Client: The target is a bacterial nitroreductase domain-containing protein: MELKQAIELRTSNRTFINEPIPIADLKELVRRAGLAPSVNNYQPWVFYAITNSDLLNKMAVKVAAKMKEIPSNNSIAAKNVLSQVEWFATFFENAPAVIAIAMDEYESVLEMGVQMSHEEINKMRNYPDMQSAGAAIQNILLSAVDLGYGACWLSAPMIAKIELEKIIGIQPPHHLIAFVAIGKPSKVAQQKPKKNLDEIFRLIE

The starting design is a 69-residue minibinder: NELEELIQAADEMIQDLLDLLYGKDDDQADAPSLTLNEDLTEEEREAAMEALMAALAAYFELRRRRRQQ

A model of the two together, with the target as the first chain:
Amino acid sequence: MELKQAIELRTSNRTFINEPIPIADLKELVRRAGLAPSVNNYQPWVFYAITNSDLLNKMAVKVAAKMKEIPSNNSIAAKNVLSQVEWFATFFENAPAVIAIAMDEYESVLEMGVQMSHEEINKMRNYPDMQSAGAAIQNILLSAVDLGYGACWLSAPMIAKIELEKIIGIQPPHHLIAFVAIGKPSKVAQQKPKKNLDEIFRLIE
Amino acid sequence: NELEELIQAADEMIQDLLDLLYGKDDDQADAPSLTLNEDLTEEEREAAMEALMAALAAYFELRRRRRQQ
């Protein structure tokens, strides 16, 4: 598929046909993700391709349980919002595959030369490790379109990050940062309108 | 497999009702849109919200049954 076409077609898919994804396709998605640029070419990522449906269901139960621990008011409106948020945070359990993205911590060359904490330097540089992860995840999303799949990038399940790390087997120094749910779409997804070019483009000559 | 078909149908109904109530959301699914669809009357919003809550309740019950298998 042409690059322009993949970028224009890519949308978030949240409902999937119950059809397994060949392991070769999951490997190709991860191979393309690993070609993304990263700060100092550190490549701080590990990708966990999860296809076990019982494990995905267990993960979703932990996410739902963690959400119930969040203090909320008891109004009907609040309960309705929380029920909707639970679905958004847990629908990944129904995907034929989830790629979990974990990240290692790295020390920049700058940290070796200054009297600032890693967190202070990382914040000052606008989190270049997270920018690197975003590049790898976008490669997964575009490559999913190219291979005939739909996908959805999820951050909501990370409320249960510690519990999910234990279930998946992610150990320090790696930590979980996101999921990508992947499968053949069961519904035609329609792209929400994007901002006009005039809203996002500024030229300085 | 009937349980999986029911779960898939509930998923699709939930997505359709969310699209009706809030308009379509392309990229992040962390929470429903804060802006209700202004093309709906108050009665239509209430009916759609009741239908959505019923679909979510059915989905969570089907998910619970699947876990027990």

How does it sit?

Consultant: The structures and binding effects here are all model predictions, so experiments might show something different. Two binder helices lie against the target helix carrying Gln84, Trp87 and Phe88. Binder Ile14, Leu18, Leu56, Tyr59 and Phe60 gather around that tryptophan, while binder Arg63 and Arg66 pair with target glutamates. The acidic loop between the binder's helices reaches target Arg10, Ser155 and Lys194.

Client: What about Glu12Val + Ile14Leu + Leu56Ile? Glu12 hydrogen-bonds to target Ser186, Ile14 touches target Trp87, and Leu56 spans target Ser83, Gln84 and Trp87.

Consultant: This mutant is a poorer predicted binder, so the start remains the parent, the design we build on. Leu14 still meets Trp87, but Ile56 does not, and Val12 cannot make the hydrogen bond. Either loss could matter.

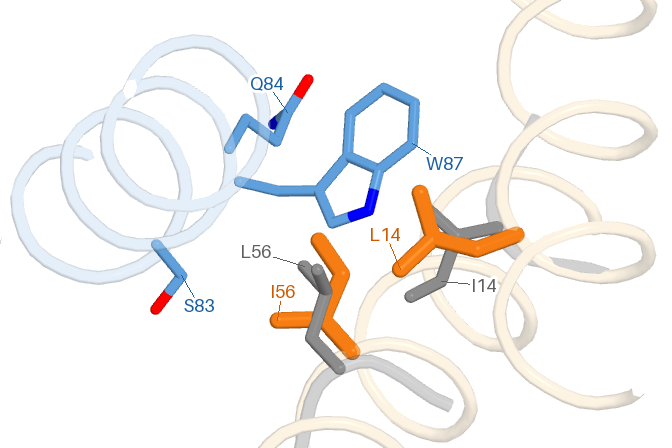
Leu56Ile and Ile14Leu beside target Ser83, Gln84 and Trp87, with old side chains gray, new ones orange and target residues blue. Throughout, dashed lines are the polar contacts of just the one model drawn; some don't hold up in repeat predictions, and the text doesn't count them.

Client: And Gln8His? Gln8 only grazes target Phe16, Asn18 and Ser186.

Consultant: Predicted affinity is higher, and this becomes the parent. His8 rests against target Asn18 and Asn94; its polar ring may fit between those amides better than a flexible glutamine.

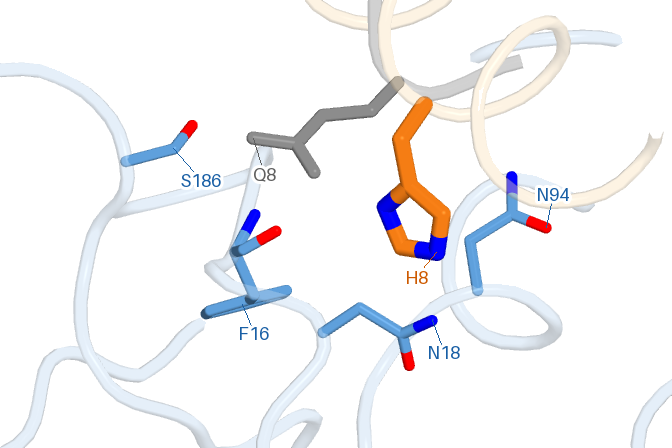
Gln8His with target Phe16, Asn18, Asn94 and Ser186.

Client: How does Asp11Gly + Ala31Gly fare? Asp11 hydrogen-bonds to target Trp87 and Asn94, while Ala31 brushes target Val85 and Phe88.

Consultant: The calculation favors the pair, and both are kept. Gly11 gives up those bonds, but binder Gln15 now hydrogen-bonds to Trp87 and touches target Arg14. Gly31 makes the same faint contacts as alanine. Removing aspartate may spare the cost of burying a charge, though neither mutation is tested alone.

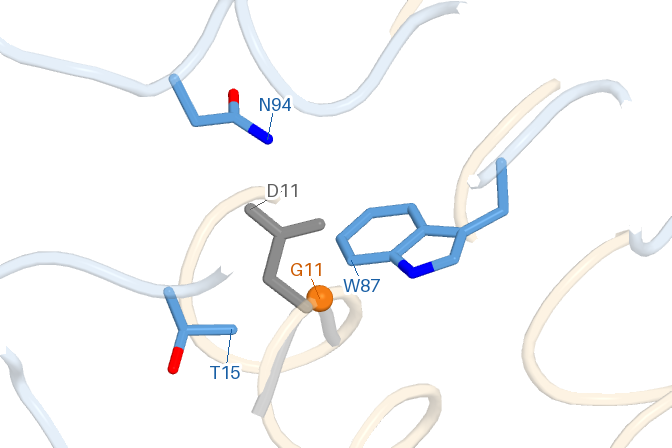
Asp11Gly with target Thr15, Trp87 and Asn94.

Client: Take Gly11Met + Pro32Leu + Met49Gln + Arg67Gln. Gly11 and Met49 make little contact, Pro32 touches target Gln84, and Arg67 touches target Val61.

Consultant: The set is predicted to be deleterious and is dropped. Met11 reaches target Asn94, Leu32 shifts to target Val85, Gln49 has no lasting contact, and Gln67 keeps Val61. Binder His8 loses Asn94, so methionine may be crowding its neighbor, but the other mutations could contribute.

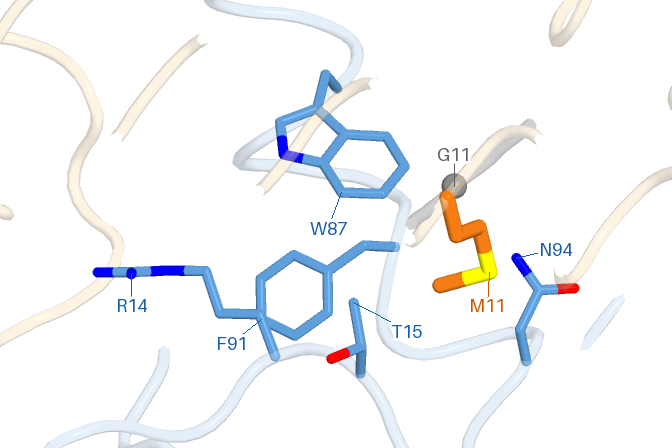
Gly11Met among target Thr15, Trp87 and Asn94.

Client: What of His8Phe + Gln15Ile + Asp26Leu + Phe60Arg? On the target, His8 touches Asn18 and Asn94, Gln15 bonds to Trp87, Asp26 pairs with Lys192, and Phe60 lies against Ser83 and Glu86.

Consultant: Predicted affinity is much lower, so the parent stays. Phe8 moves to target Phe16 and Ser186, Ile15 touches Trp87 without a hydrogen bond, and Leu26 forfeits the salt bridge. Arg60 gains one with Glu86, apparently too little to offset the losses.

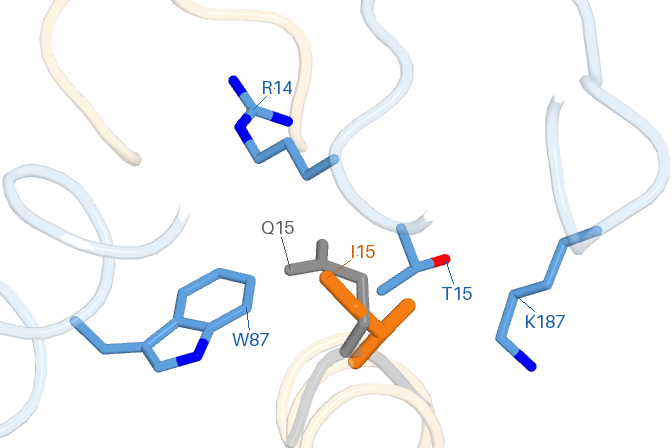
Gln15Ile with target Arg14, Thr15, Trp87 and Lys187.

Client: And His8Thr + Glu12Ser + Tyr22Thr + Met53Gln? His8 meets the two target asparagines, Glu12 bonds to target Ser186, and Tyr22 and Met53 both contact target Gln84.

Consultant: It is disfavored by the calculation and set aside. Thr8 and Ser12 hardly reach the target, Thr22 disengages, and Gln53 retains only target Asn80. The shorter side chains probably cannot span the gap, and Gln84 loses partners.

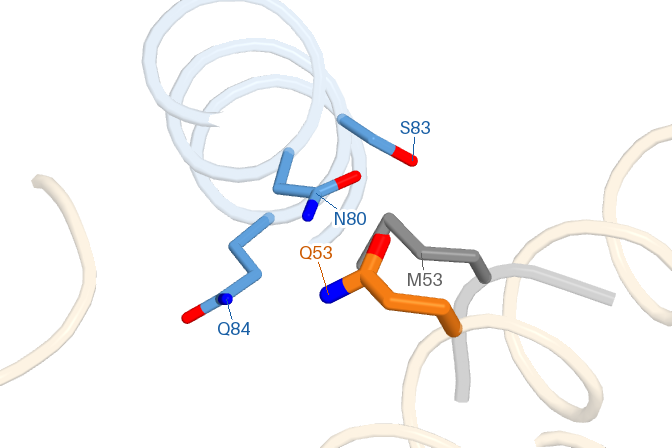
Met53Gln with target Asn80, Ser83 and Gln84.

Client: What does Gln28Ile do? Gln28 leans on target Trp153.

Consultant: It is predicted to be neutral, leaving the parent unchanged. Ile28 adds target Leu154 and Ser155 to its contacts, but neighboring binder aspartates change partners, which may cancel any gain.

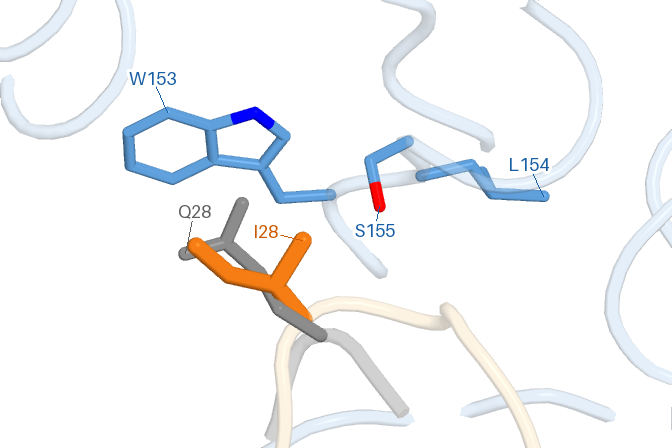
Gln28Ile with target Trp153, Leu154 and Ser155.

Client: How about Phe60Thr, replacing the ring that lies against target Ser83 and Glu86?

Consultant: That gives a poorer predicted binder, so phenylalanine stays. Thr60 makes no stable contact, binder Leu56 loses target Trp87, and binder Arg63 loses its hydrogen bond to target Thr90. The large ring seems to support its neighbors as well as filling space.

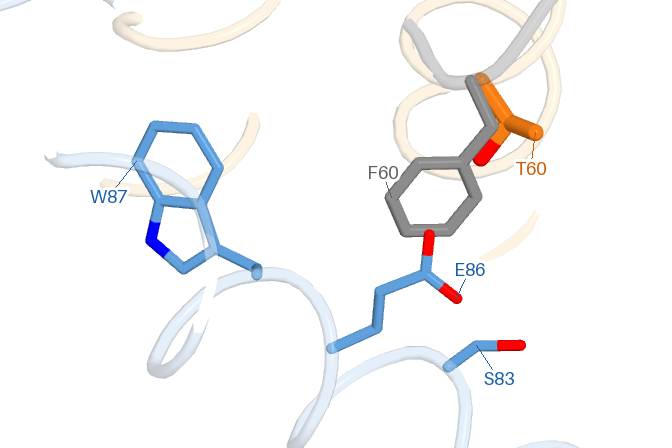
Phe60Thr with target Ser83, Glu86 and Trp87.

Client: And Gly31Leu? Gly31 just skims target Val85 and Phe88.

Consultant: Predicted affinity is lower, and glycine is retained. Leu31 settles against Val85, but binder Ala29 loses Phe88 and binder Ser33 loses its bond to target Lys192. Bulk here may distort the loop, costing more than the new contact returns.

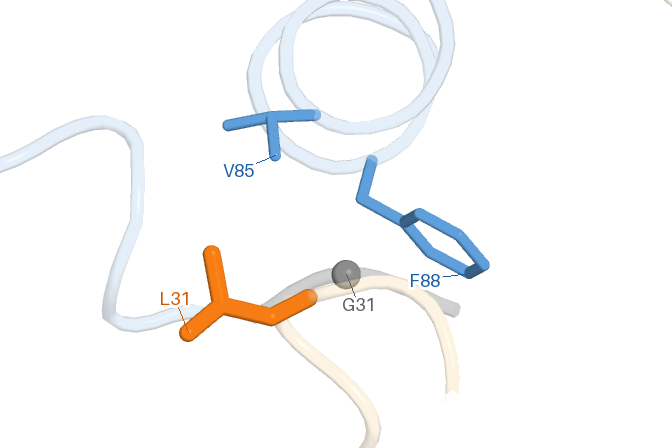
Gly31Leu with target Val85 and Phe88.

Client: What happens with Pro32Val? The proline sits against target Gln84.

Consultant: The calculation disfavors it, so proline stays. Val32 meets target Phe88 instead, and the loop's bonds to target Ser12 and Arg14 rearrange. Proline restricts the backbone and may hold the loop in a useful shape, consistent with the earlier mutant containing Pro32Leu.

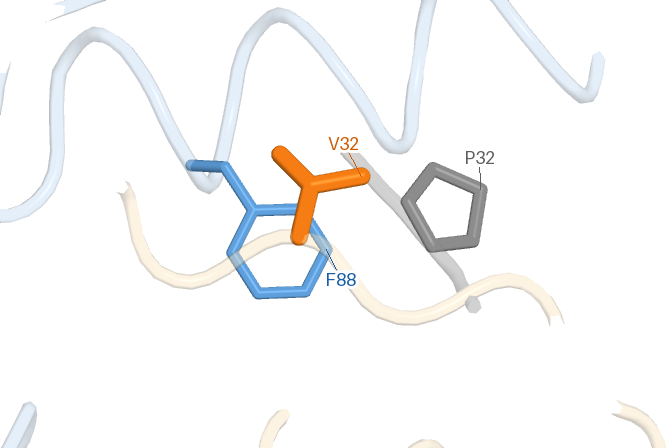
Pro32Val near target Phe88, with the old binder laid onto the new pose.

Client: And Gly23Lys? Gly23 lightly touches target Lys192.

Consultant: Predicted affinity is about the same, and the mutation is not kept. Lys23 finds no steady partner and probably faces solvent.

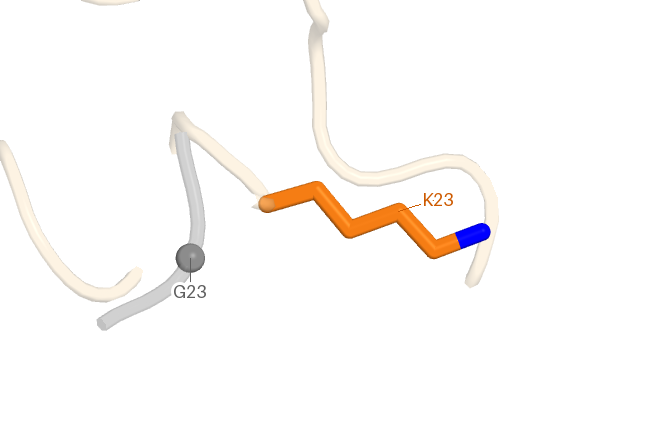
Gly23Lys, with no target residue close enough to be drawn.

Client: Consider His8Leu + Gln28Ile + Asp30Asn. His8 touches target Asn18 and Asn94, Gln28 touches target Trp153, and Asp30 hydrogen-bonds to target Ser155.

Consultant: This is a better predicted binder and the new parent. Leu8 lies against target Ser186, Ile28 covers target Trp153 and Leu154, and Asn30 preserves the hydrogen bond without a charge. Binder Asp27 gains backbone hydrogen bonds with target Ser12 and Arg14. Since Gln28Ile alone is neutral, the gain likely needs at least one of the other mutations.

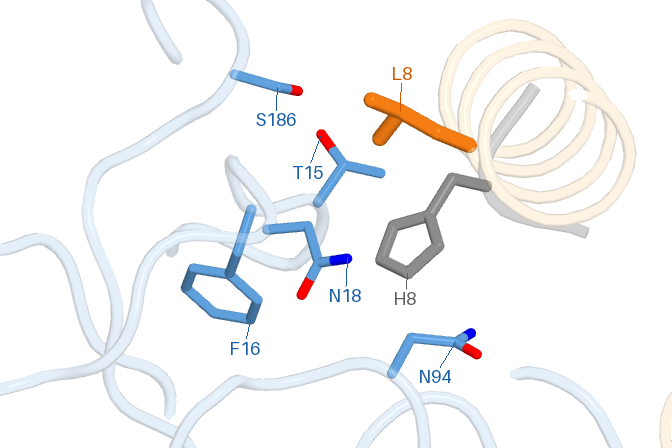
His8Leu among target Thr15, Asn18, Asn94 and Ser186.

Client: What about Glu4Asp + Gly23Ala + Lys24Tyr + Ala58Glu? Glu4 and Ala58 have no regular partners, while Gly23 and Lys24 graze the target around Pro193.

Consultant: Together they are predicted to be beneficial, and all four join the parent. Tyr24 rests on Pro193, and binder Asp19 and Tyr22 gain backbone hydrogen bonds with target Lys192. Asp4 and Ala23 touch only faintly, and Glu58 stays clear. Aromatic rings stack well on proline, making tyrosine a plausible contributor, though its effect is not isolated.

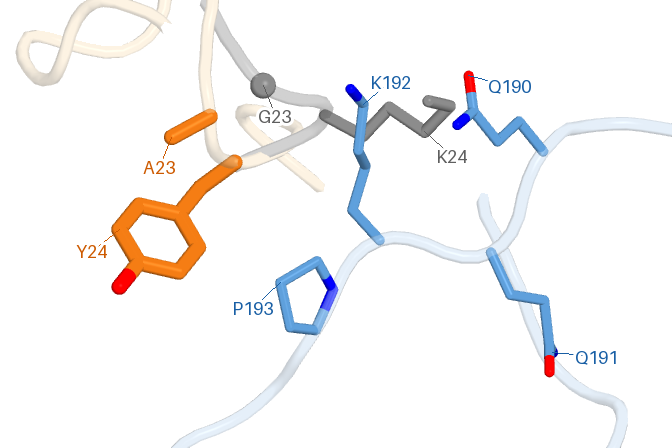
Lys24Tyr and Gly23Ala with target Gln190, Gln191, Lys192 and Pro193.

Client: And Ile14Tyr + Met53Thr? Ile14 touches target Trp87, and Met53 lies across target Asn80 and Gln84.

Consultant: The calculation strongly disfavors this mutant, so the parent stands. Tyr14 keeps Trp87 and hydrogen-bonds to Gln84, while binder Tyr22 loses its own bond to that residue and Thr53 falls out of contact. Competition for Gln84, the loss of methionine's reach, or both could be responsible.

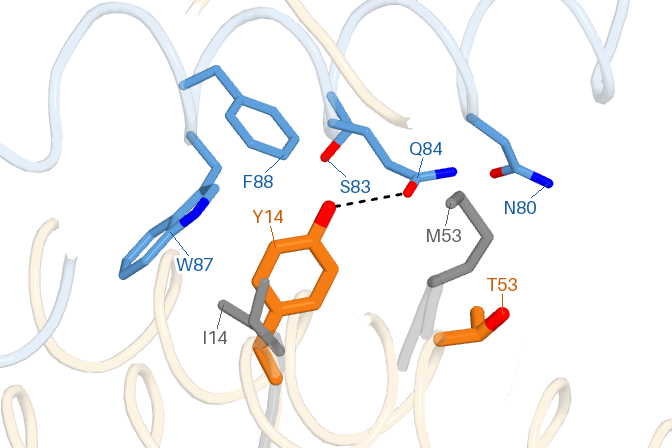
Ile14Tyr and Met53Thr with target Asn80, Gln84 and Trp87.

Client: How does Leu8Gly + Glu12Gln + Phe60Ser do? On the target, Leu8 touches Thr15 and Ser186, Glu12 meets those and Lys187, and Phe60 touches Glu86.

Consultant: It is a far poorer predicted binder and is discarded. Gly8 and Ser60 lose contact, while Gln12 hydrogen-bonds to Thr15 and Ser186 but leaves Lys187. Stripping away two hydrophobic side chains is a likely cost, in line with Phe60Thr, and glycine may also loosen the helix.

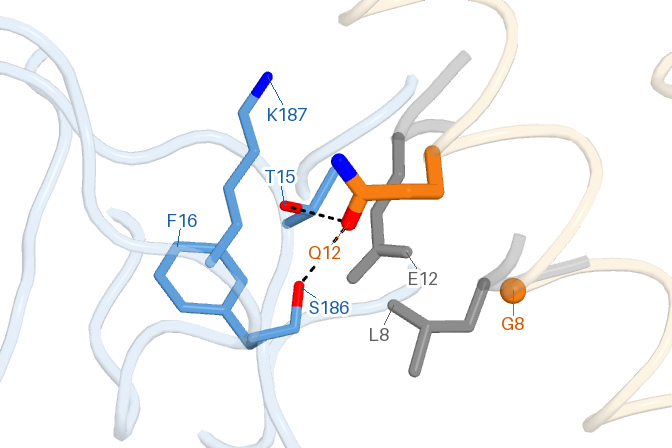
Glu12Gln and Leu8Gly with target Thr15, Phe16, Ser186 and Lys187.

Client: What about Leu18Gln + Asp26Ser + Ile28Pro? Leu18 sits against target Phe88, Asp26 brushes target Arg14 and Phe88, and Ile28 touches target Trp153.

Consultant: These are predicted to be strongly deleterious, and none is kept. Gln18 retains Phe88 and adds hydrogen bonds to target Gln84 and Trp87, Ser26 meets Phe88, and Pro28 keeps Trp153. Those contacts alone do not explain the drop. Burying a polar amide among aromatic rings may be costly, and binder Gln15 loses Arg14 and Trp87.

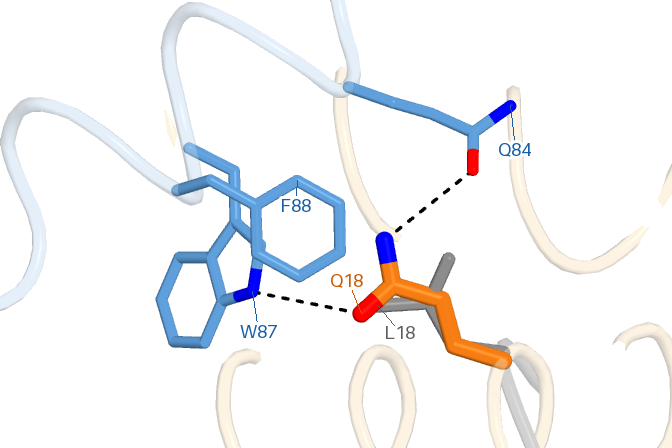
Leu18Gln with target Gln84, Trp87 and Phe88.

Client: Which design comes out best overall?

Consultant: The current parent, a far better predicted binder than the start, with a confidently modelled interface. It carries Glu4Asp + Gln8Leu + Asp11Gly + Gly23Ala + Lys24Tyr + Gln28Ile + Asp30Asn + Ala31Gly + Ala58Glu.

Its sequence is: NELDELILAAGEMIQDLLDLLYAYDDDIANGPSLTLNEDLTEEEREAAMEALMAALAEYFELRRRRRQQ

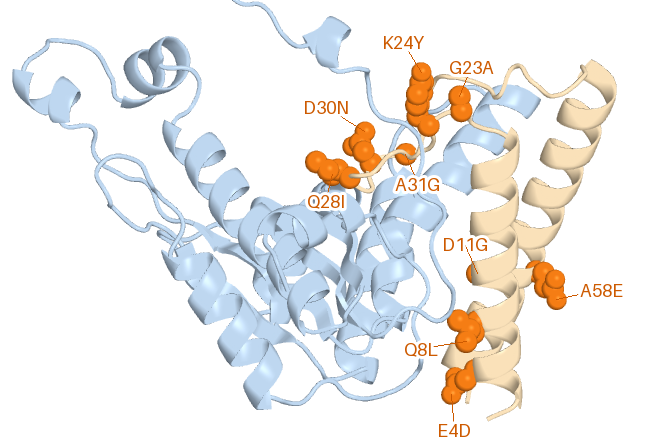
The whole final complex, with the target pale blue, the binder pale orange and side chains that differ from the start as orange spheres.

Client: So what does this target want from a binder?

Consultant: The predictions favor hydrophobic cover over the target helix from Asn80 to Phe88, supplied by binder Ile14, Leu18, Met53, Leu56, Tyr59 and Phe60, with the most direct evidence for Phe60. Around it they favor polar partners: binder Tyr22 for target Gln84, binder Glu12 for target Ser186, binder Arg63 and Arg66 for target Glu93, and binder Asp25 and Asp27 for target Arg14 and Arg10, respectively. Binder Gln15 lies between target Arg14 and Trp87.

Elsewhere on the binder, the favored designs have histidine or leucine at 8, glycine at 11 and 31, tyrosine at 24 and proline at 32, though several of these arrive only in combinations. Single mutations argue against shrinking Phe60, adding bulk at 31 or replacing Pro32. Less certainly, the combined mutants argue against tyrosine at 14, a polar residue at 18, and short side chains at 12, 22 or 53.